Side-chain swaps in a nanobody against a DUF1364 family protein

The target was a DUF1364 family protein: MMLKAPVYRSSRWLAAVRSLECCVMCGRYGVQAAHRNEGKGMARKVDDCLTAALCPDCHREIDNGHGLTREERRQRMDAAIIETIAQLARRGLIRVE

The starting nanobody, numbered sequentially along its chain, was: EVQLVESGGGVVQPGGSLRLSCAASGFTSNRGFAYWYRQAAGIERELIASITKSGITFYVDSVKGRFTISRDNSENTMYLQMNSLRAEDTGLYYCARFEMELPPSGGDDPTSKLYWGQGTLVTVSS

This is the structural model for those sequences.
Amino acid sequence: MMLKAPVYRSSRWLAAVRSLECCVMCGRYGVQAAHRNEGKGMARKVDDCLTAALCPDCHREIDNGHGLTREERRQRMDAAIIETIAQLARRGLIRVE
Amino acid sequence: EVQLVESGGGVVQPGGSLRLSCAASGFTSNRGFAYWYRQAAGIERELIASITKSGITFYVDSVKGRFTISRDNSENTMYLQMNSLRAEDTGLYYCARFEMELPPSGGDDPTSKLYWGQGTLVTVSS
């Protein structure tokens, strides 16, 4: 029997994401830790490591941007998550122990 | 003022190459994401490539392996190298970039806005 992996939760990861300070998409100061949005309309738990440092406006554009297809929204969010992880690693906020 | 200016478009034969440039000015940060879009006649503008601040690139399948997006942050310039061009690549090519919009006289909160260039025309024909 294969068990589903538990959801990764880390308040320290989310705090590290917020500490990047500048939005990875537009450069604006003041970011949220925006989770990957696969389950709109229902509270779904997404791994805390799958978060992007986004200002509220870029976060809103990914969630509800007029004229964006679902695939375009997903591409932008996934690119933002990957960029966020790269910045965390480069600043030494995450590392392999 | 924020400006994006594309250049490098032109007429080229199938199988040929072009290099597009996008010069940015007036941005308060050159560290955000940058994009190339294209628009063929009668079709909605489509995203074709993107590049992150760290240089990570993404492409749609129709251009993957033929087009390369790059940026030179020191000169505020983004590029699109287009190889093995096909007739279906004909269209108006736009660069786009996020930047914080300065509030208008009546607004109090800045917003993030996607800025566009005017476009540069690429024609692939025999």

All structures and effects described here were computed, and none was confirmed by experiment.

The first variant changed the binder's lysine 53 to tyrosine and glutamate 99 to serine, and was predicted to boost binding. Lys53, in CDR2, had sat near the target's Arg91, whereas Tyr53 only grazed the target's Glu83. Position 99, in CDR3, made no lasting contact either way. Relief of repulsion between positive charges was a plausible cause, although neither swap was tested alone. Both were carried forward.

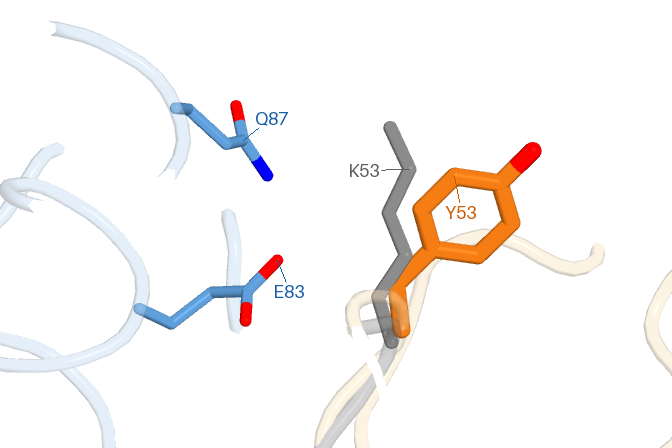
Lysine 53 to tyrosine near target Glu83 and Gln87, with the old side chain gray, the new one orange and target residues blue. Dashes in these pictures mark polar contacts in a single prediction; the text counts only contacts that most of the models share.

Swapping isoleucine 56 to valine and phenylalanine 98 to glutamate made the modelled interaction much weaker. Ile56 in CDR2 had rested on the target's Ile82, and Phe98 in CDR3 on its Met25, Glu61 and Arg76. The variant could not be placed reliably, perhaps because it gave up nonpolar surface and brought an acid close to Glu61.

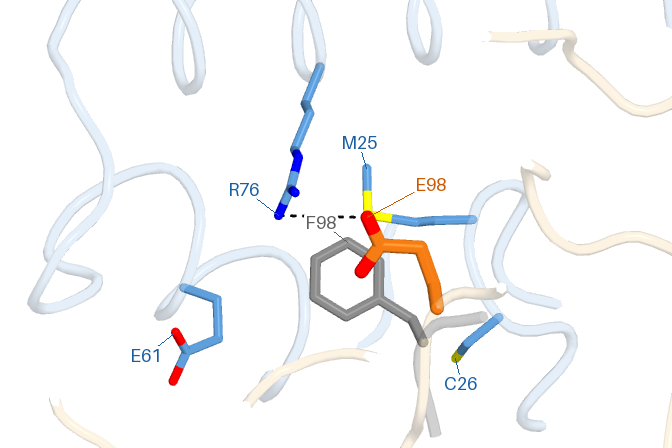
Phenylalanine 98 to glutamate, with target Met25, Cys26, Glu61 and Arg76.

Serine 54 to tyrosine with lysine 113 to histidine was disfavored by the calculation. Ser54 in CDR2 had hydrogen-bonded through its hydroxyl to Glu83 and Arg90 on a target helix. Tyrosine kept a backbone bond to Glu83, but its side chain merely lay against that helix. In CDR3, His113 lost the contact lysine had made with the target's Glu61. Either loss could have mattered.

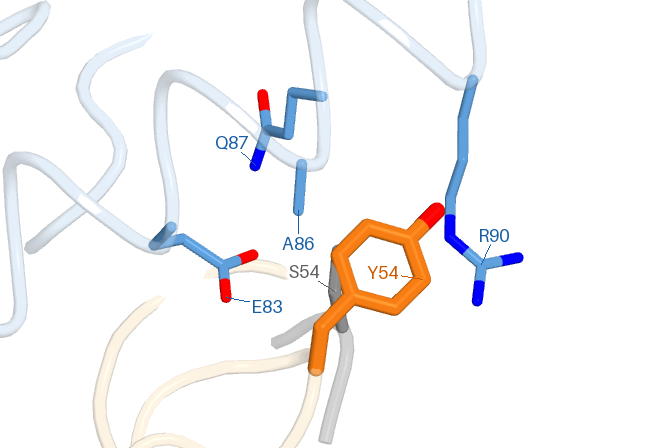
Serine 54 to tyrosine, with target Glu83, Gln87 and Arg90.

Changing serine 29 to tryptophan and methionine 100 to glutamate was expected to reduce affinity. Ser29 in CDR1 had touched the target's Gly27, and Met100 in CDR3 its Cys26, Asp57 and Cys58. Neither replacement held a contact, and the nanobody sat differently on the target. Glutamate may have been a poor neighbor for Asp57.

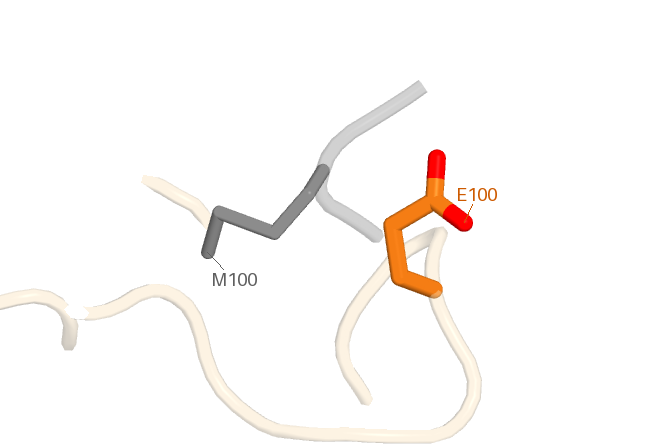
Methionine 100 to glutamate in the binder.

Serine 54 to proline together with isoleucine 56 to methionine was strongly disfavored, and the calculation gave no dependable binding arrangement. Proline lacks the hydroxyl that had reached the target's Glu83 and Arg90, and it restricts the backbone. Methionine may also have fitted the target's Ile82 less well than branched isoleucine did.

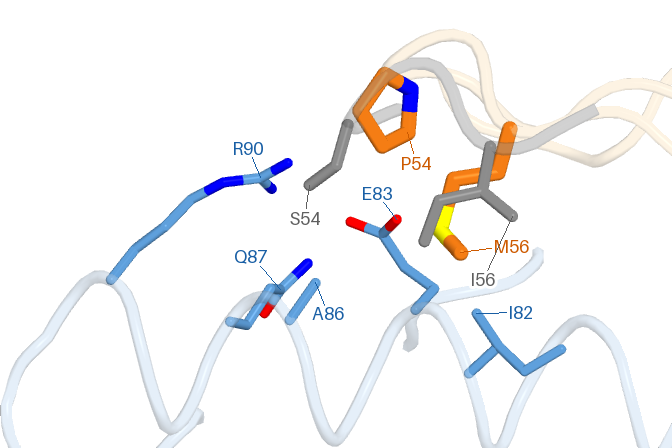
Serine 54 to proline and isoleucine 56 to methionine, with target Ile82, Glu83 and Arg90.

With serine 29 to arginine and tyrosine 53 to asparagine, the modelled interaction got weaker. Both new side chains formed hydrogen bonds to the target's backbone, Arg29 at Gly27 and Asn53 at Val24. Among other shifts, however, the binder's Met100 left the target's Asp57 and Cys58. New hydrogen bonds need not bring a net gain, since polar groups must shed water to form them.

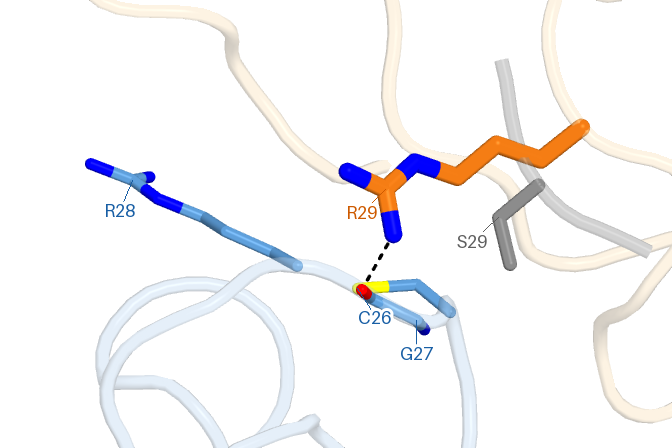
Serine 29 to arginine, with target Cys26, Gly27 and Arg28.

Glycine 32 to tyrosine plus serine 54 to tryptophan was predicted to diminish binding sharply. Gly32 in CDR1 had skimmed the target loop from Val24 to Gly27, where a ring may not have had room. Tryptophan removed the small hydroxyl that had bonded to the target's Glu83 and Arg90. The resulting complex was too uncertain to show new contacts.

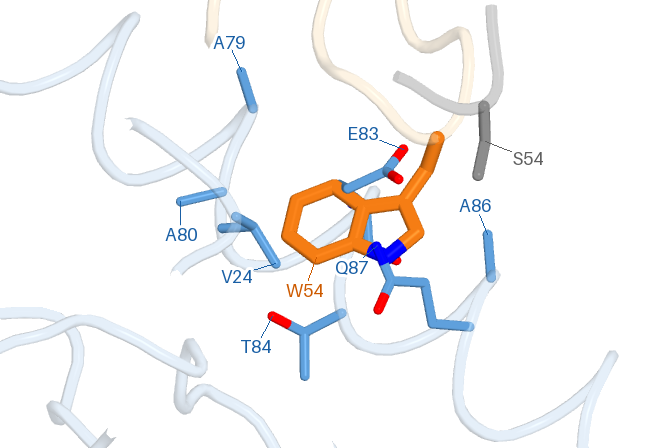
Serine 54 to tryptophan, with target residues including Glu83, Ala86 and Gln87.

Pairing glycine 32 to tyrosine with tyrosine 53 to arginine also left the modelled interaction far weaker, with no trustworthy placement. Besides possibly crowding the target loop, this pair restored a positive charge where lysine had been close to the target's Arg91.

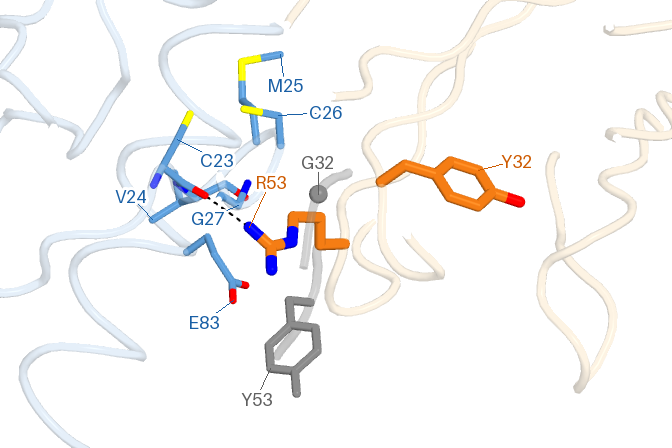
Glycine 32 to tyrosine and tyrosine 53 to arginine, with target Cys23 through Gly27 and Glu83.

Threonine 52 to histidine and phenylalanine 58 to lysine, both in CDR2, were together expected to reduce affinity greatly. Thr52 had nestled against the target's Glu83 and hydrogen-bonded to it, while Phe58 had covered the target's Ala79. No convincing complex emerged. Histidine may have been too bulky for the first site, and lysine too polar for the second.

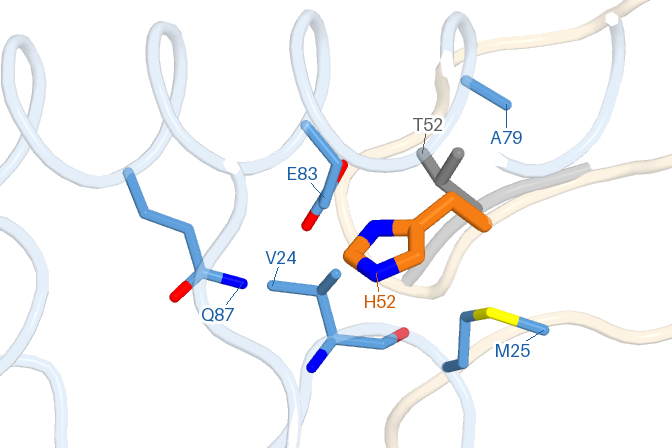
Threonine 52 to histidine, with target residues including Met25, Ala79 and Glu83.

Serine 29 to tyrosine with threonine 52 to lysine was heavily disfavored by the calculation. The original residues had met the target's Gly27 and Glu83, respectively, and the variant's position was unresolved. Lysine might seem a natural partner for glutamate, but this site may have needed a short side chain more than an opposite charge.

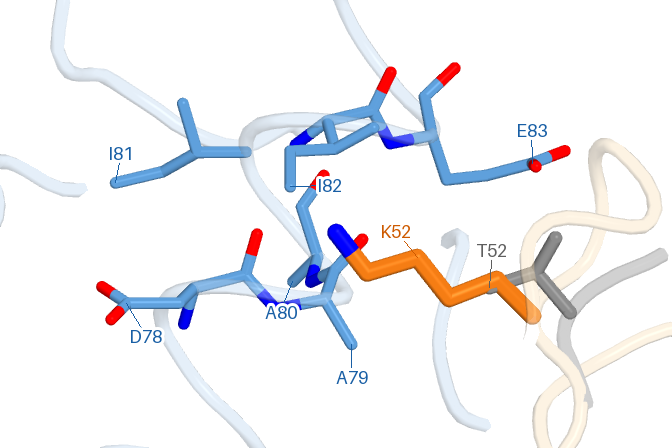
Threonine 52 to lysine, with target Asp78 through Glu83.

Combining glycine 32 to methionine with threonine 52 to lysine was likewise predicted to diminish binding greatly, and gave no reliable geometry. Long side chains replaced compact residues beside the target's Val24 to Gly27 loop and its Glu83. Every variant that enlarged either position fared much worse, suggesting tight spaces, though each carried a second swap.

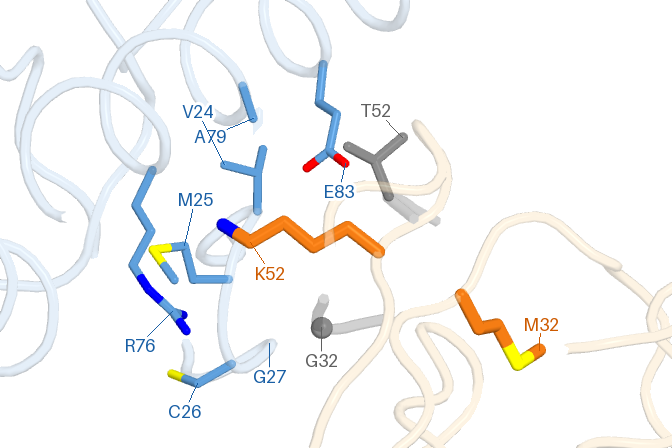
Glycine 32 to methionine and threonine 52 to lysine, with target Val24 through Gly27, Ala79 and Glu83.

Phenylalanine 33 to methionine with phenylalanine 98 to tyrosine was expected to enhance affinity. Met33 in CDR1 kept the backbone hydrogen bond to the target's Met25 but no longer reached its Ala80 or Glu83. Tyr98 stayed against the target's Met25 and Glu61, touched Cys26 and gained a hydrogen bond to Arg76. The binder's Tyr37 also gained one to the target's Glu72. The added hydroxyl at position 98 seemed the likelier benefit, but both swaps entered the best design so far.

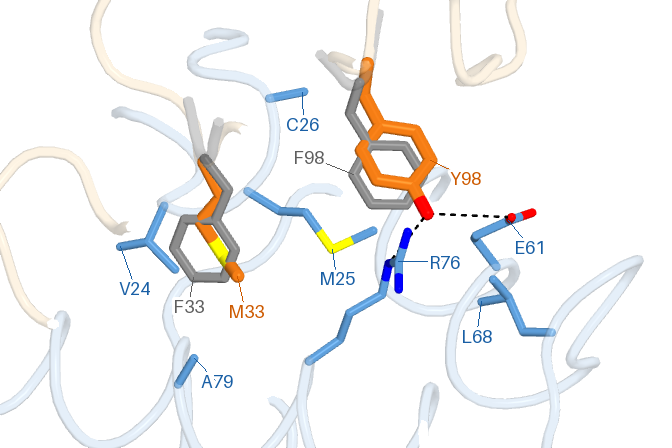
Phenylalanine 33 to methionine and phenylalanine 98 to tyrosine, with target Met25, Glu61, Arg76 and Ala79.

On that background, methionine 33 to phenylalanine and methionine 100 to tyrosine made the modelled interaction stronger. The restored ring regained the target's Ala80 and Glu83, spanning loop and helix more fully. Tyr100 lay against the target's Gly27 and Arg28, where methionine had by then touched only Arg28. The binder's Pro110 and Ser112 added contacts too. Broader packing probably helped, and both swaps were kept.

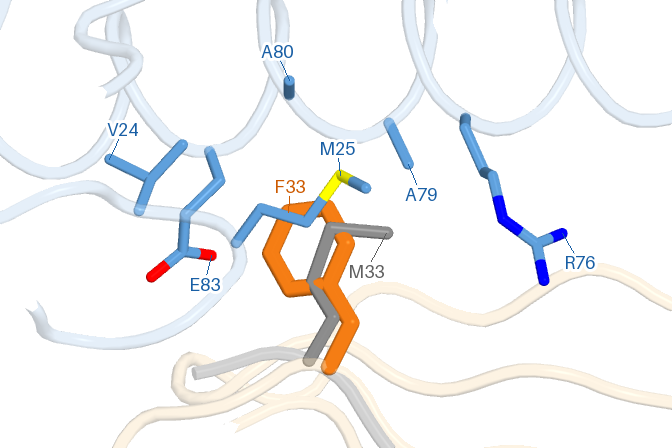
Methionine 33 to phenylalanine, with target Val24, Met25, Ala79, Ala80 and Glu83.

Phenylalanine 33 to methionine with proline 103 to serine was strongly disfavored by the calculation relative to the best design so far. Met33 lost only the target's Glu83, and position 103 in CDR3 had no persistent contact before or after. The contacts did not explain so large a drop, although losing proline may have loosened the loop.

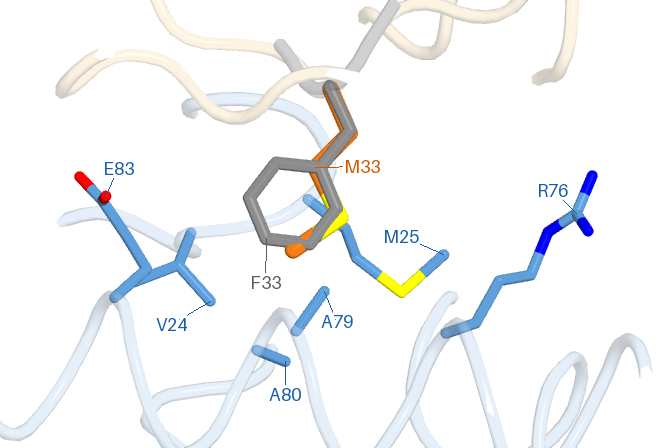
Phenylalanine 33 to methionine, with target Val24, Met25, Ala79, Ala80 and Glu83.

Swapping tyrosine 35 to tryptophan and aspartate 109 to tryptophan was predicted to diminish binding. Trp35 in CDR1 stayed on the target's Arg76 and also reached its Met25. In CDR3, Asp109 had formed a salt bridge with the target's Arg28, which Trp109 only brushed. Losing that charge pair may have outweighed the extra packing.

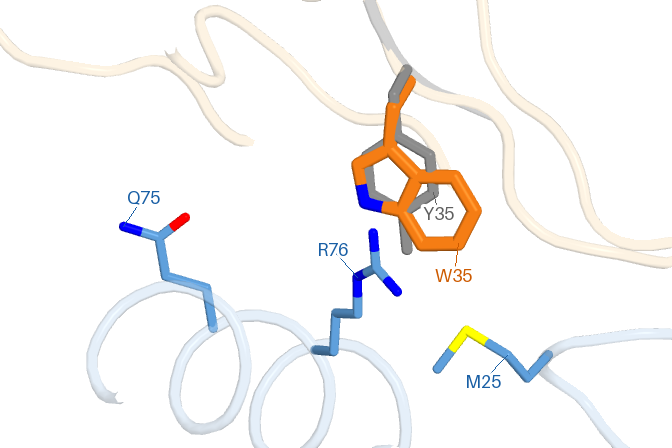
Tyrosine 35 to tryptophan, with target Met25, Gln75 and Arg76.

Tyrosine 98 to tryptophan with serine 112 to asparagine was expected to reduce affinity. Trp98 still lay against the target but lacked tyrosine's hydrogen bonds to its Glu61 and Arg76. Asn112, also in CDR3, touched the target's Cys58 instead of Cys26 and Asp57, losing a backbone hydrogen bond to the latter. These polar losses offered a reasonable explanation.

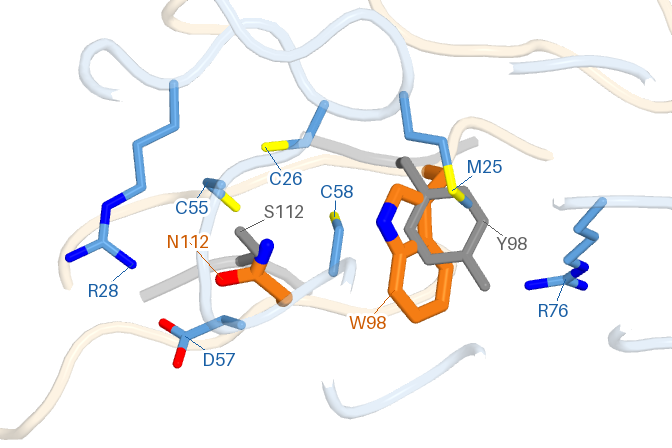
Tyrosine 98 to tryptophan and serine 112 to asparagine, with target Met25, Cys26, Asp57, Cys58 and Arg76.

The best design overall differed from the start by Tyr53, Tyr98, Ser99 and Tyr100. Its interface was modelled with confidence, and its predicted binding was far better than that of the starting nanobody.

Its sequence was: EVQLVESGGGVVQPGGSLRLSCAASGFTSNRGFAYWYRQAAGIERELIASITYSGITFYVDSVKGRFTISRDNSENTMYLQMNSLRAEDTGLYYCARYSYELPPSGGDDPTSKLYWGQGTLVTVSS

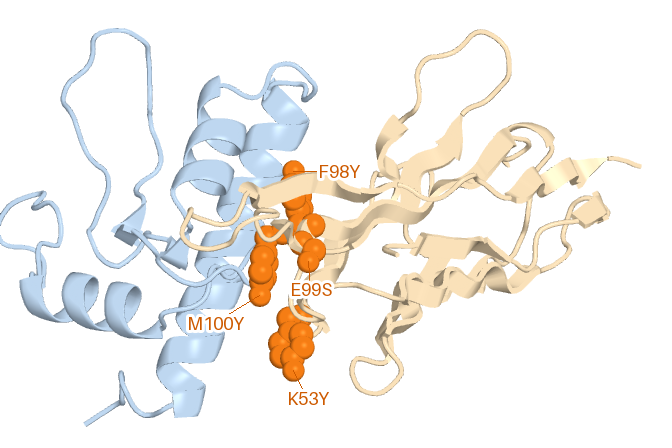
The whole complex, with the target pale blue, the binder pale orange and side chains that differ from the start as orange spheres.

Taken together, the predictions favored a binder that held both the target's Val24 to Arg28 loop and its helical surface from Glu72 to Arg90. Aromatic binder residues linked the two: phenylalanine at 33 over a largely nonpolar patch, and tyrosine at 98 with hydrogen bonds to the target's Glu61 and Arg76. Along the helix, the preferred binder had small hydroxyl side chains at 52 and 54 for the target's Glu83, nonpolar Ile56 and Phe58, and an uncharged tyrosine at 53, supported by Tyr35, Tyr37 and Ser50. The target's Arg28 was met by the binder's Tyr100, Pro110 and acidic Asp109, and its Asp57 by Ser112.

The calculations argued against bulk at binder positions 32, 52 and 54, positive charge at 53, acids at 98 or 100, and trading a hydrogen bond or salt bridge for a larger ring. Because the swaps came in pairs, each preference at a single position remained an inference.